# Side-chain changes in a nanobody designed against RuvA

The target was the Holliday junction branch migration complex subunit RuvA from Bacillota.

Target sequence: MYAYIRGKVVSRQTDFIILDNQGIGYKIQAAPALLERFPGRGEEAVIHTHFYVREDTQALFGFPSAEELNMFELLLTVSGIGPKVASAIVGAMSPSHFALAVITGDIKTLTGIRGIGRKGAERMILELRDKLKGTDVPAASAGGSFADAIGTGSQSEAINALMVLGYSGSEAAKAVTAVYTPECGLEDLIRQALRHLSR

Starting nanobody, numbered sequentially: EVQLQESGGGLVQAGGSLRLSCAASGSIFRAIRLGWYRQAPGKQREVVAVILLFTLTLYVDSVKGRFTISRDNAKNTVYLQMNSLKPEDTAVYYCNVRLFSGGVTNEWGKGTLVTVSS

The predicted pose of the binder on its target:
Amino acid sequence: MYAYIRGKVVSRQTDFIILDNQGIGYKIQAAPALLERFPGRGEEAVIHTHFYVREDTQALFGFPSAEELNMFELLLTVSGIGPKVASAIVGAMSPSHFALAVITGDIKTLTGIRGIGRKGAERMILELRDKLKGTDVPAASAGGSFADAIGTGSQSEAINALMVLGYSGSEAAKAVTAVYTPECGLEDLIRQALRHLSR
Amino acid sequence: EVQLQESGGGLVQAGGSLRLSCAASGSIFRAIRLGWYRQAPGKQREVVAVILLFTLTLYVDSVKGRFTISRDNAKNTVYLQMNSLKPEDTAVYYCNVRLFSGGVTNEWGKGTLVTVSS
Repeated sequence: MYAYIRGKVVSRQTDFIILDNQGIGYKIQAAPALLERFPGRGEEAVIHTHFYVREDTQALFGFPSAEELNMFELLLTVSGIGPKVASAIVGAMSPSHFALAVITGDIKTLTGIRGIGRKGAERMILELRDKLKGTDVPAASAGGSFADAIGTGSQSEAINALMVLGYSGSEAAKAVTAVYTPECGLEDLIRQALRHLSR
Repeated sequence: EVQLQESGGGLVQAGGSLRLSCAASGSIFRAIRLGWYRQAPGKQREVVAVILLFTLTLYVDSVKGRFTISRDNAKNTVYLQMNSLKPEDTAVYYCNVRLFSGGVTNEWGKGTLVTVSS
């Protein structure tokens, strides 16, 4: 409903800001770290908003940029993530840092955010990676038992990373298999597989 | 359905520059992946540059420092600025957009040929 609100800052509290637009005071929820990025009292601001509506709740959530709003709205699609947790994630890390944590499977960084346990972080990574994967057809060599057949999780993680970049499961599995050694770390495996795909 | 049209390919001497454009028929603002991919003759398609989750840019090592991916949301256009071109950069370049809007869609352009002569 409201894509953004332009108004004069009349109040700035710990977790919300009030913008006056033509005599209407809009109360906009925001994470404390994001609130510090808005102009001070008496100044004009443009706040990117999400109007969250449920049967018993109506609230505006605000962000300094459209990219942060997009991140918030994407997070709301993840099972078990509500608007307060999604706002906290956007307040705790830049969209770039969040994207990197999802792509690399960095559970530790995600669980450092208040309100996110290990299972929540795992679900977030799984669901967001699944949205990013570029393949429509699972390759026979990369079937559900690929990681079990090889006996390492690093090959499965490398295949997933390449698929997030837009390679098919078949392309990714062939490249990872071609360059895999027991001594490779995950980052080195991904780098070598990408180099293999470039040749 | 969003349709993509690449432009800006052509013949250029080594050391030269080109800017590729990918015009989308609809909004790309909510794209969760925007990217440029290339396929040289006899090779499989490889990633060149991507924008992931709205802001994270990643490049294949062979183009880092030479290529820059960007977008203009107002024009629904993705760009690839290619500097210091090498013969190895000769390929058909494809634009890809992965949208999240009520579901996930994945759209490819038809490609634009870049030929870098020595």

All structures and outcomes described here were predicted by computation, and none was measured.

## 1. L56I+F100Y

Binder L56 in CDR2 lay against target A99 and L100, and F100 in CDR3 against target L74 and T77. Compared with the starting design, the variant carrying L56I+F100Y showed a predicted loss of affinity and was dropped. I56 exchanged target L100 for I103, while Y100 exchanged target L74 for K131. Uncovering either leucine may have been costly, but the two changes were not separated.

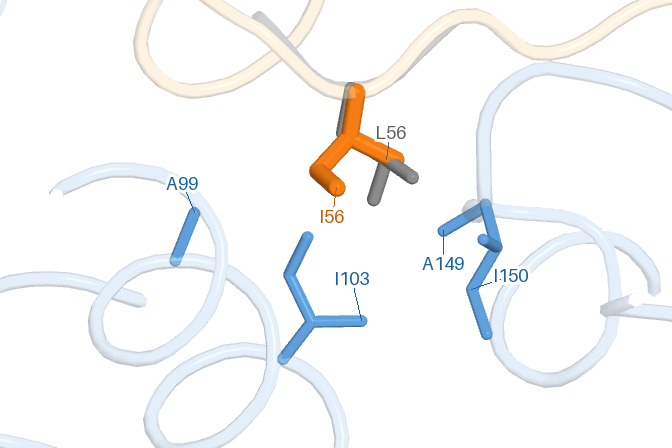
L56I near target A99 and I103, with the old binder overlaid on the new pose (old side chain gray, new orange, target blue). Each close-up shows one of several predicted models, with close polar atoms joined by dashes; the text goes by what most predictions agree on, which may be fewer bonds.

## 2. F29H+L56R+F100I

This variant changed L56 and F100 again, together with F29 in CDR1, which touched target A66 and N70. The substitutions were predicted to reduce affinity greatly. No reliable pose emerged, although arginine would plausibly be ill suited to the nonpolar surface of target A99 and L100.

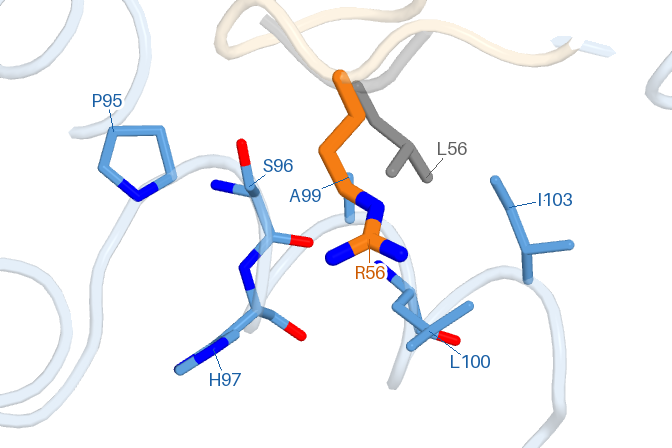
L56R overlaid on the earlier pose, near target A99, L100 and I103.

## 3. R30K+L52G+L53M

Binder R30 formed a salt bridge with target E73. In CDR2, L52 touched target I103 and V164, and L53 touched target A99, V102 and L132. With R30K+L52G+L53M in place, the binder was predicted to fall far below the starting design. It could not be placed with confidence. Glycine removed a hydrophobic side chain and may have loosened the loop, though its share of the loss was unknown.

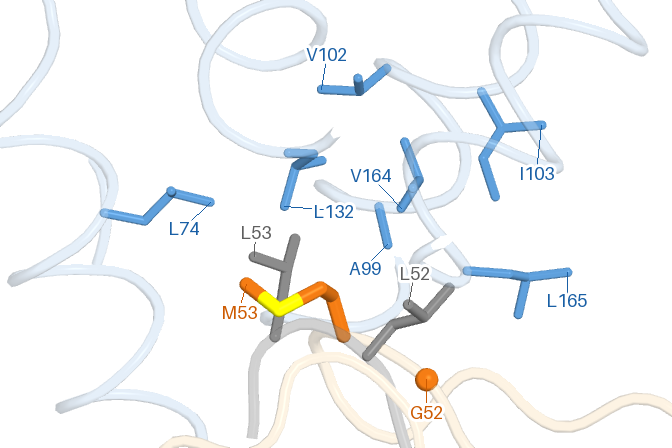
L52G and L53M near target A99, V102, I103 and L132.

## 4. F29S+A31G

In CDR1, F29 rested on target A66 and N70, whereas A31 had no persistent contact. The predicted consequence of F29S+A31G for complex formation was a gain, and the variant became the best design so far. S29 kept the backbone hydrogen bond to target N70, G31 remained out of contact, and framework R45 gained a hydrogen bond to the backbone of target G166. The aromatic ring thus appeared dispensable, although either change could have supplied the benefit.

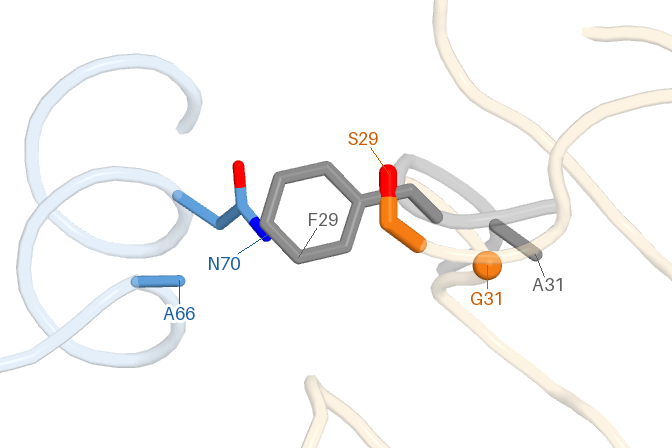
F29S and A31G near target A66 and N70.

## 5. R33L+F100Y+S101T

R33 in CDR1 hydrogen-bonded to the target backbone at L132 and V164 and touched L165. Binder F100 now met target E73 and L74, and S101 had no steady partner. Relative to the best design so far, this variant showed a large loss of predicted affinity. The pose shifted, L33 only grazed target L165, and Y100 again left target L74 for T77 and K131. Leucine cannot form side-chain hydrogen bonds, which may have contributed.

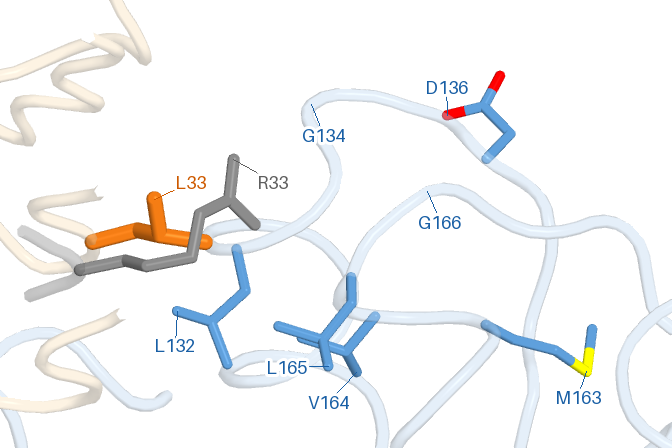
R33L near target L132, V164 and L165.

## 6. R33Y+T57I+S101G

R33, with its two links to the target backbone, was changed alongside T57 in CDR2 and S101 in CDR3, neither of which contacted the target steadily. The substitutions enhanced predicted affinity, and all were carried forward. In a shifted pose, Y33 lay against target L132, T135 and D136 and hydrogen-bonded to the D136 backbone, while framework contacts with target L165 and R199 disappeared. A ring bearing a hydroxyl may suit this target loop, but indirect effects of I57 and G101, still without steady contacts, could not be excluded.

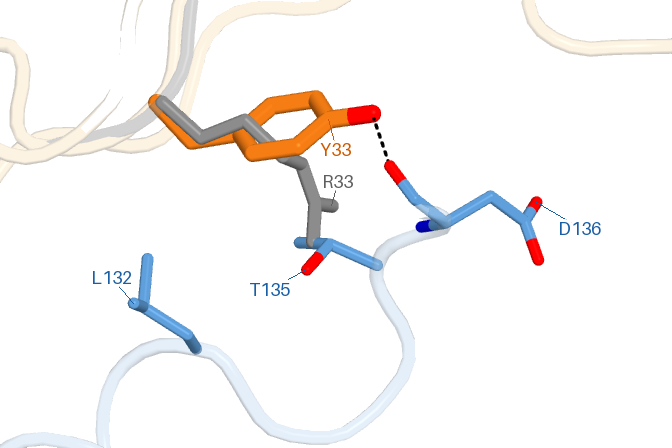
R33Y near target L132, T135 and D136, with the old binder overlaid on the new pose.

## 7. S29R+L56I

Binder S29 held target N70 through a backbone hydrogen bond, and L56 touched target A99 and I103. With S29R+L56I in place, the binder was predicted to outperform the best design so far, and replaced it. R29 hydrogen-bonded to target N70 and formed a salt bridge with E73, while I56 added target L100 and I150 to its contacts. Charge pairing and broader hydrophobic packing were both plausible causes. Since L56I also occurred in the weaker variant 1, any benefit from it may have depended on context.

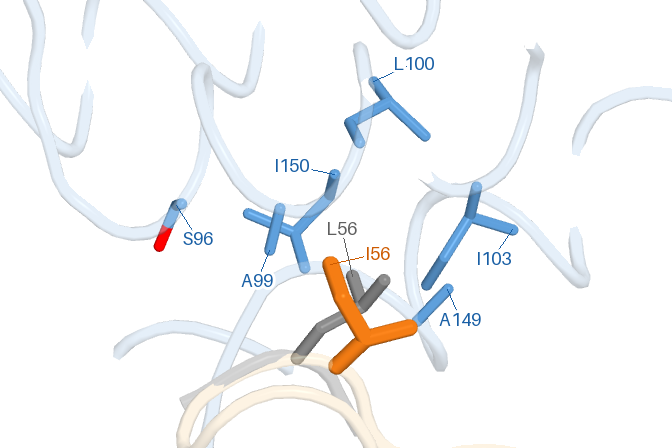
L56I among target A99, L100, I103 and I150.

## 8. L52G+I56L

Binder L52 touched target I103, beside the nonpolar patch occupied by I56. For complex formation, the computed consequence of L52G+I56L was a large loss. No dependable pose was found. Leucine had served at position 56 before, so suspicion fell mainly on glycine at 52, as in variant 3.

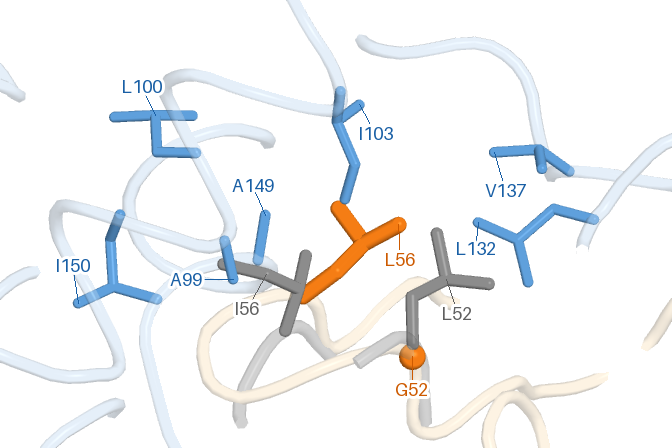
L52G and I56L overlaid on the earlier pose, near target A99, L100 and I103.

## 9. F54L+Y59F+F100L

In CDR2, F54 lay on target N70 and L74, and Y59 brushed target P138. Binder F100 covered target E73, L74 and T77. Against the best design so far, this variant showed a large predicted loss of affinity. L54 and F59 kept their predecessors' partners, but the pose shifted, binder L100 touched only target K131, and I32 lost target L74. Removing two rings from one helical face may have left it poorly covered.

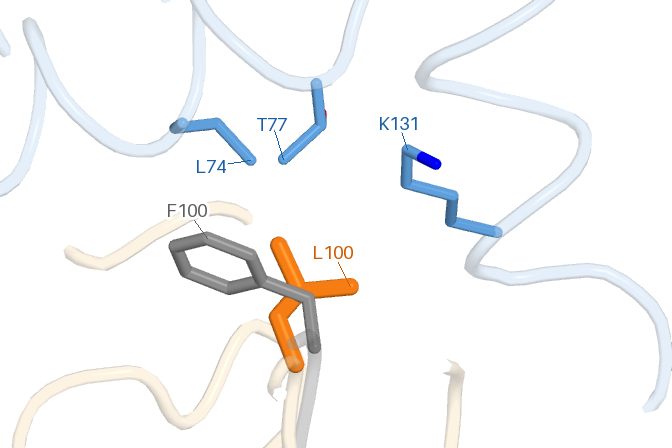
F100L near target L74, T77 and K131, with the old binder overlaid on the new pose.

## 10. Y59F+F100L

The same changes at Y59 and F100 were made with F54 retained. They were approximately neutral for predicted affinity and were not adopted. F59 still brushed target P138, and binder L100 met target L74, T77 and K131. The comparison tied the preceding loss to F54L, at least in this background, and suggested that the ring at 54 mattered more than that at 100.

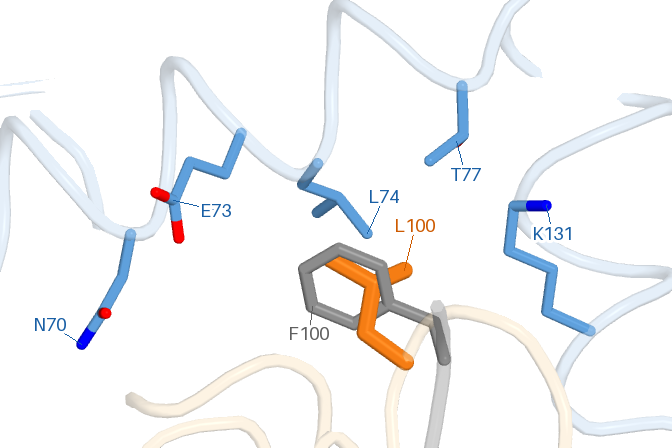
F100L near target E73, L74, T77 and K131.

## 11. Y33W+I56T

Binder Y33 touched target T135 and bonded to the D136 backbone, while I56 sat among target A99, L100, I103 and I150. With Y33W+I56T in place, the binder was predicted to underperform the best design so far. In the altered pose, W33 found no steady partner, T56 only skimmed target S96 and A99, and binder R98 lost its hydrogen bonds to the target backbone. Tryptophan may have fitted the loop poorly, and polar threonine the hydrophobic patch.

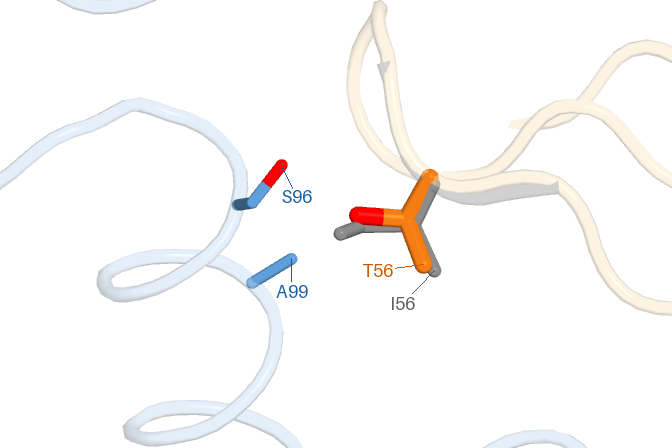
I56T near target S96 and A99, with the old binder overlaid on the new pose.

## 12. Y33Q+F54L

This variant replaced two rings, Y33 at target T135 and D136, and F54 at target N70 and L74. The modelled effect on complex formation was a loss. The pose moved, Q33 met target F146 instead, and L54 retained only target N70. Losing either the loop hydrogen bond or the hydrophobic contact with target L74 could have been responsible.

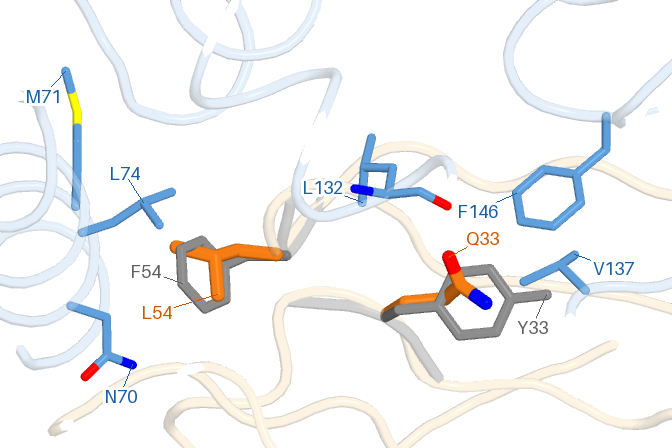
Y33Q and F54L near target N70, L74 and F146, with the old binder overlaid on the new pose.

## 13. R30Y+V50Y+T55K

Binder R30 scarcely reached target E73, while in CDR2, V50 rested on target P138 and T55 on target P95 and S96. Compared with the best design so far, the variant showed a severe loss of predicted affinity. Its pose was unresolved. The larger side chains at 50 and 55 may have crowded the interface.

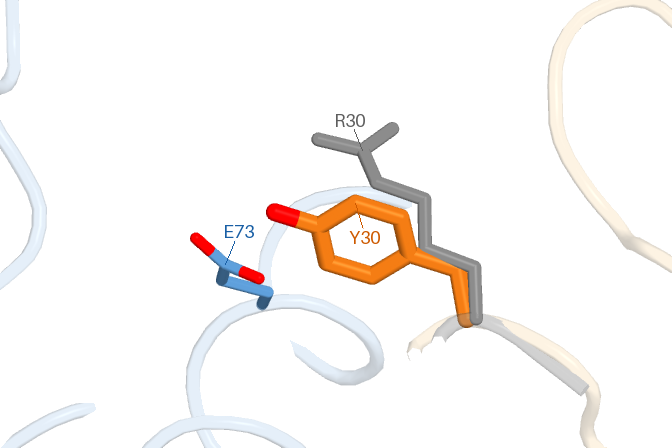
R30Y overlaid on the earlier pose, near target E73.

## 14. R29I+R98S+F100M

Binder R29 paired with target E73, and F100 covered target E73, L74 and T77. R98 in CDR3 hydrogen-bonded to the target backbone at K131 and K133. The substitutions sharply reduced predicted affinity. The pose shifted, I29 kept only a backbone bond to target N70, S98 barely reached target K131 and T135, and M100 lost target T77. Loss of the arginines' long-reaching polar contacts was a likely cause, though neither was tested alone.

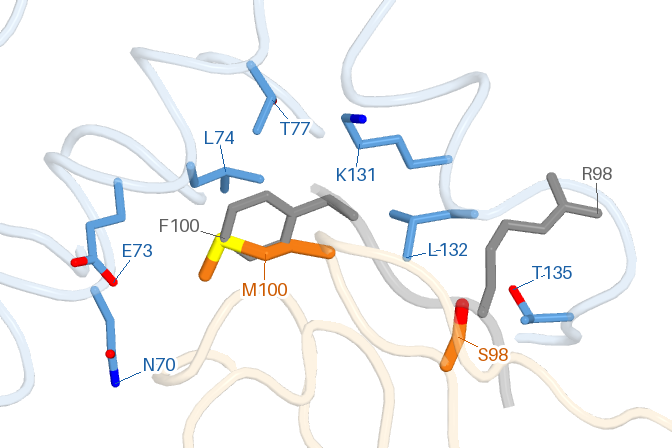
R98S and F100M near target E73, L74, K131 and T135.

## 15. L53I+L58V

In CDR2, L53 nestled among target A99, V102, I103 and L132, and L58 touched target V137, P138 and A149. With L53I+L58V in place, the binder roughly matched the best design so far in predicted affinity and was not kept. Despite a shift in pose, I53 preserved its partners and V58 lost only target A149. Both sites appeared to tolerate a differently shaped aliphatic side chain.

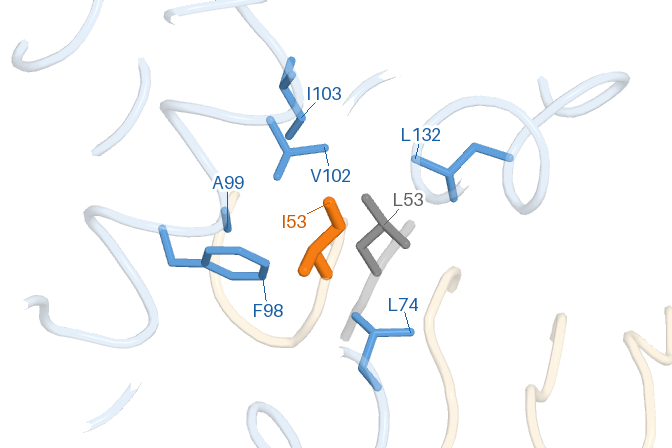
L53I among target A99, V102, I103 and L132.

## 16. R29H+L52Y

Binder R29 engaged target N70 and E73, and L52 touched target I103. The predicted consequence of R29H+L52Y was less favorable complex formation. Y52 added contacts with target L132, T135 and V137, including a hydrogen bond to T135, but H29 lacked the salt bridge and I56 lost target L100. The added contacts may not have repaid the lost charge pair, or the tyrosine may itself have disturbed nearby packing.

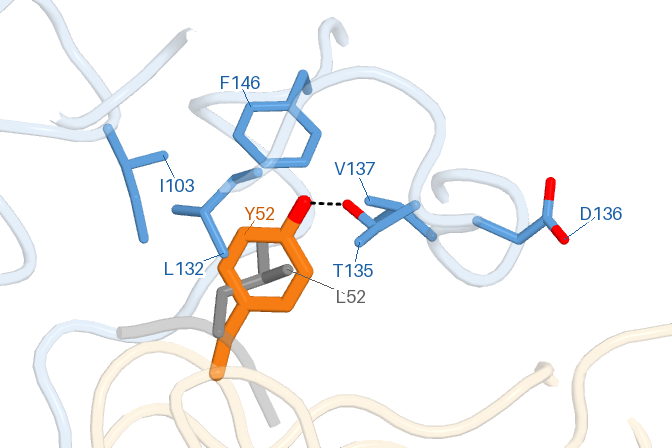
L52Y near target I103, L132, T135 and V137.

## 17. I32V+L52E

I32 in CDR1 lay against target L74, K131 and L132, and L52 against target I103. The substitutions were predicted to weaken binding greatly. No trustworthy pose was obtained. Burying a carboxylate beside target I103 would probably be costly, and the shorter valine may also have reduced packing.

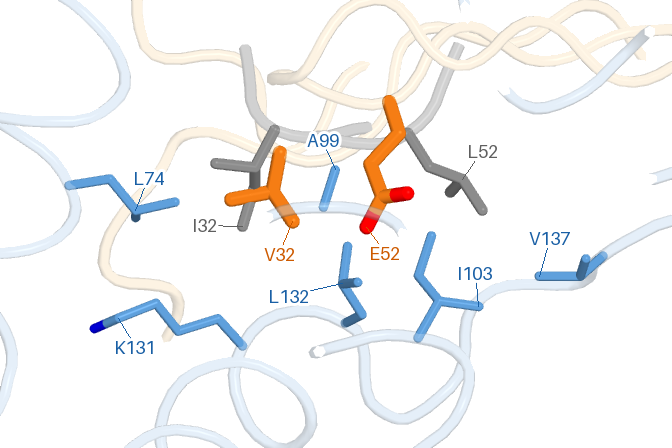
I32V and L52E overlaid on the earlier pose, near target L74, I103 and L132.

## 18. Y33T+L52I+I57F

Binder Y33 engaged target T135 and D136, L52 touched target I103, and I57 now touched target T152. With these changes in place, the binder was predicted to perform about as well as the best design so far, which was retained. T33 kept target T135 without the hydrogen bond, I52 moved to target L132, and F57 had no steady contact. The tyrosine's hydrogen bond therefore seemed dispensable in this combination, although the contacts did not explain why.

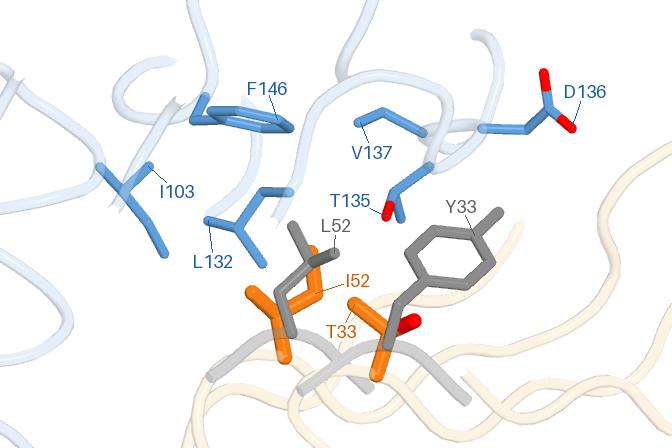
Y33T and L52I near target I103, L132, T135 and D136.

## The resulting design and the target's preferences

Variant 7 was the best overall, with predicted binding far better than at the start. It combined F29R+A31G+R33Y+L56I+T57I+S101G.

Final sequence: EVQLQESGGGLVQAGGSLRLSCAASGSIRRGIYLGWYRQAPGKQREVVAVILLFTIILYVDSVKGRFTISRDNAKNTVYLQMNSLKPEDTAVYYCNVRLFGGGVTNEWGKGTLVTVSS

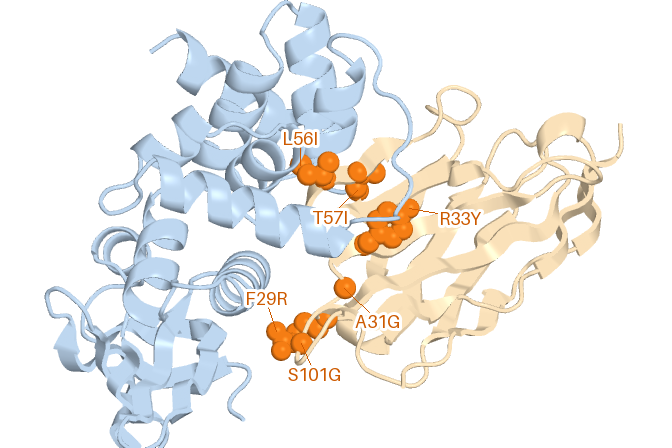
The final complex, with the target pale blue, the binder pale orange and side chains differing from the start as orange spheres.

The predictions favored a hydrophobic CDR2, with aliphatic side chains at binder positions 52, 53 and 56 covering target A99, L100, V102, I103 and L132. Leucine and isoleucine both served at 52 and 53, as did leucine and valine at 58 against target V137 and P138. Binder I32, F54 and F100 surrounded target L74, with phenylalanine preferred at 54 and leucine tolerated at 100 when F54 remained.

Around this core, the predictions favored arginine at 29 to pair with target E73, arginine at 98 to bond to the target backbone at K131 and K133, and tyrosine, or possibly threonine, at 33 beside target T135.

They disfavored variants with glycine or glutamate at 52, polar or charged residues at 56, tyrosine at 100, leucine, tryptophan or glutamine at 33, or bulky residues at 50 and 55. Because these changes all came in combination, the case against any one of them remained an inference.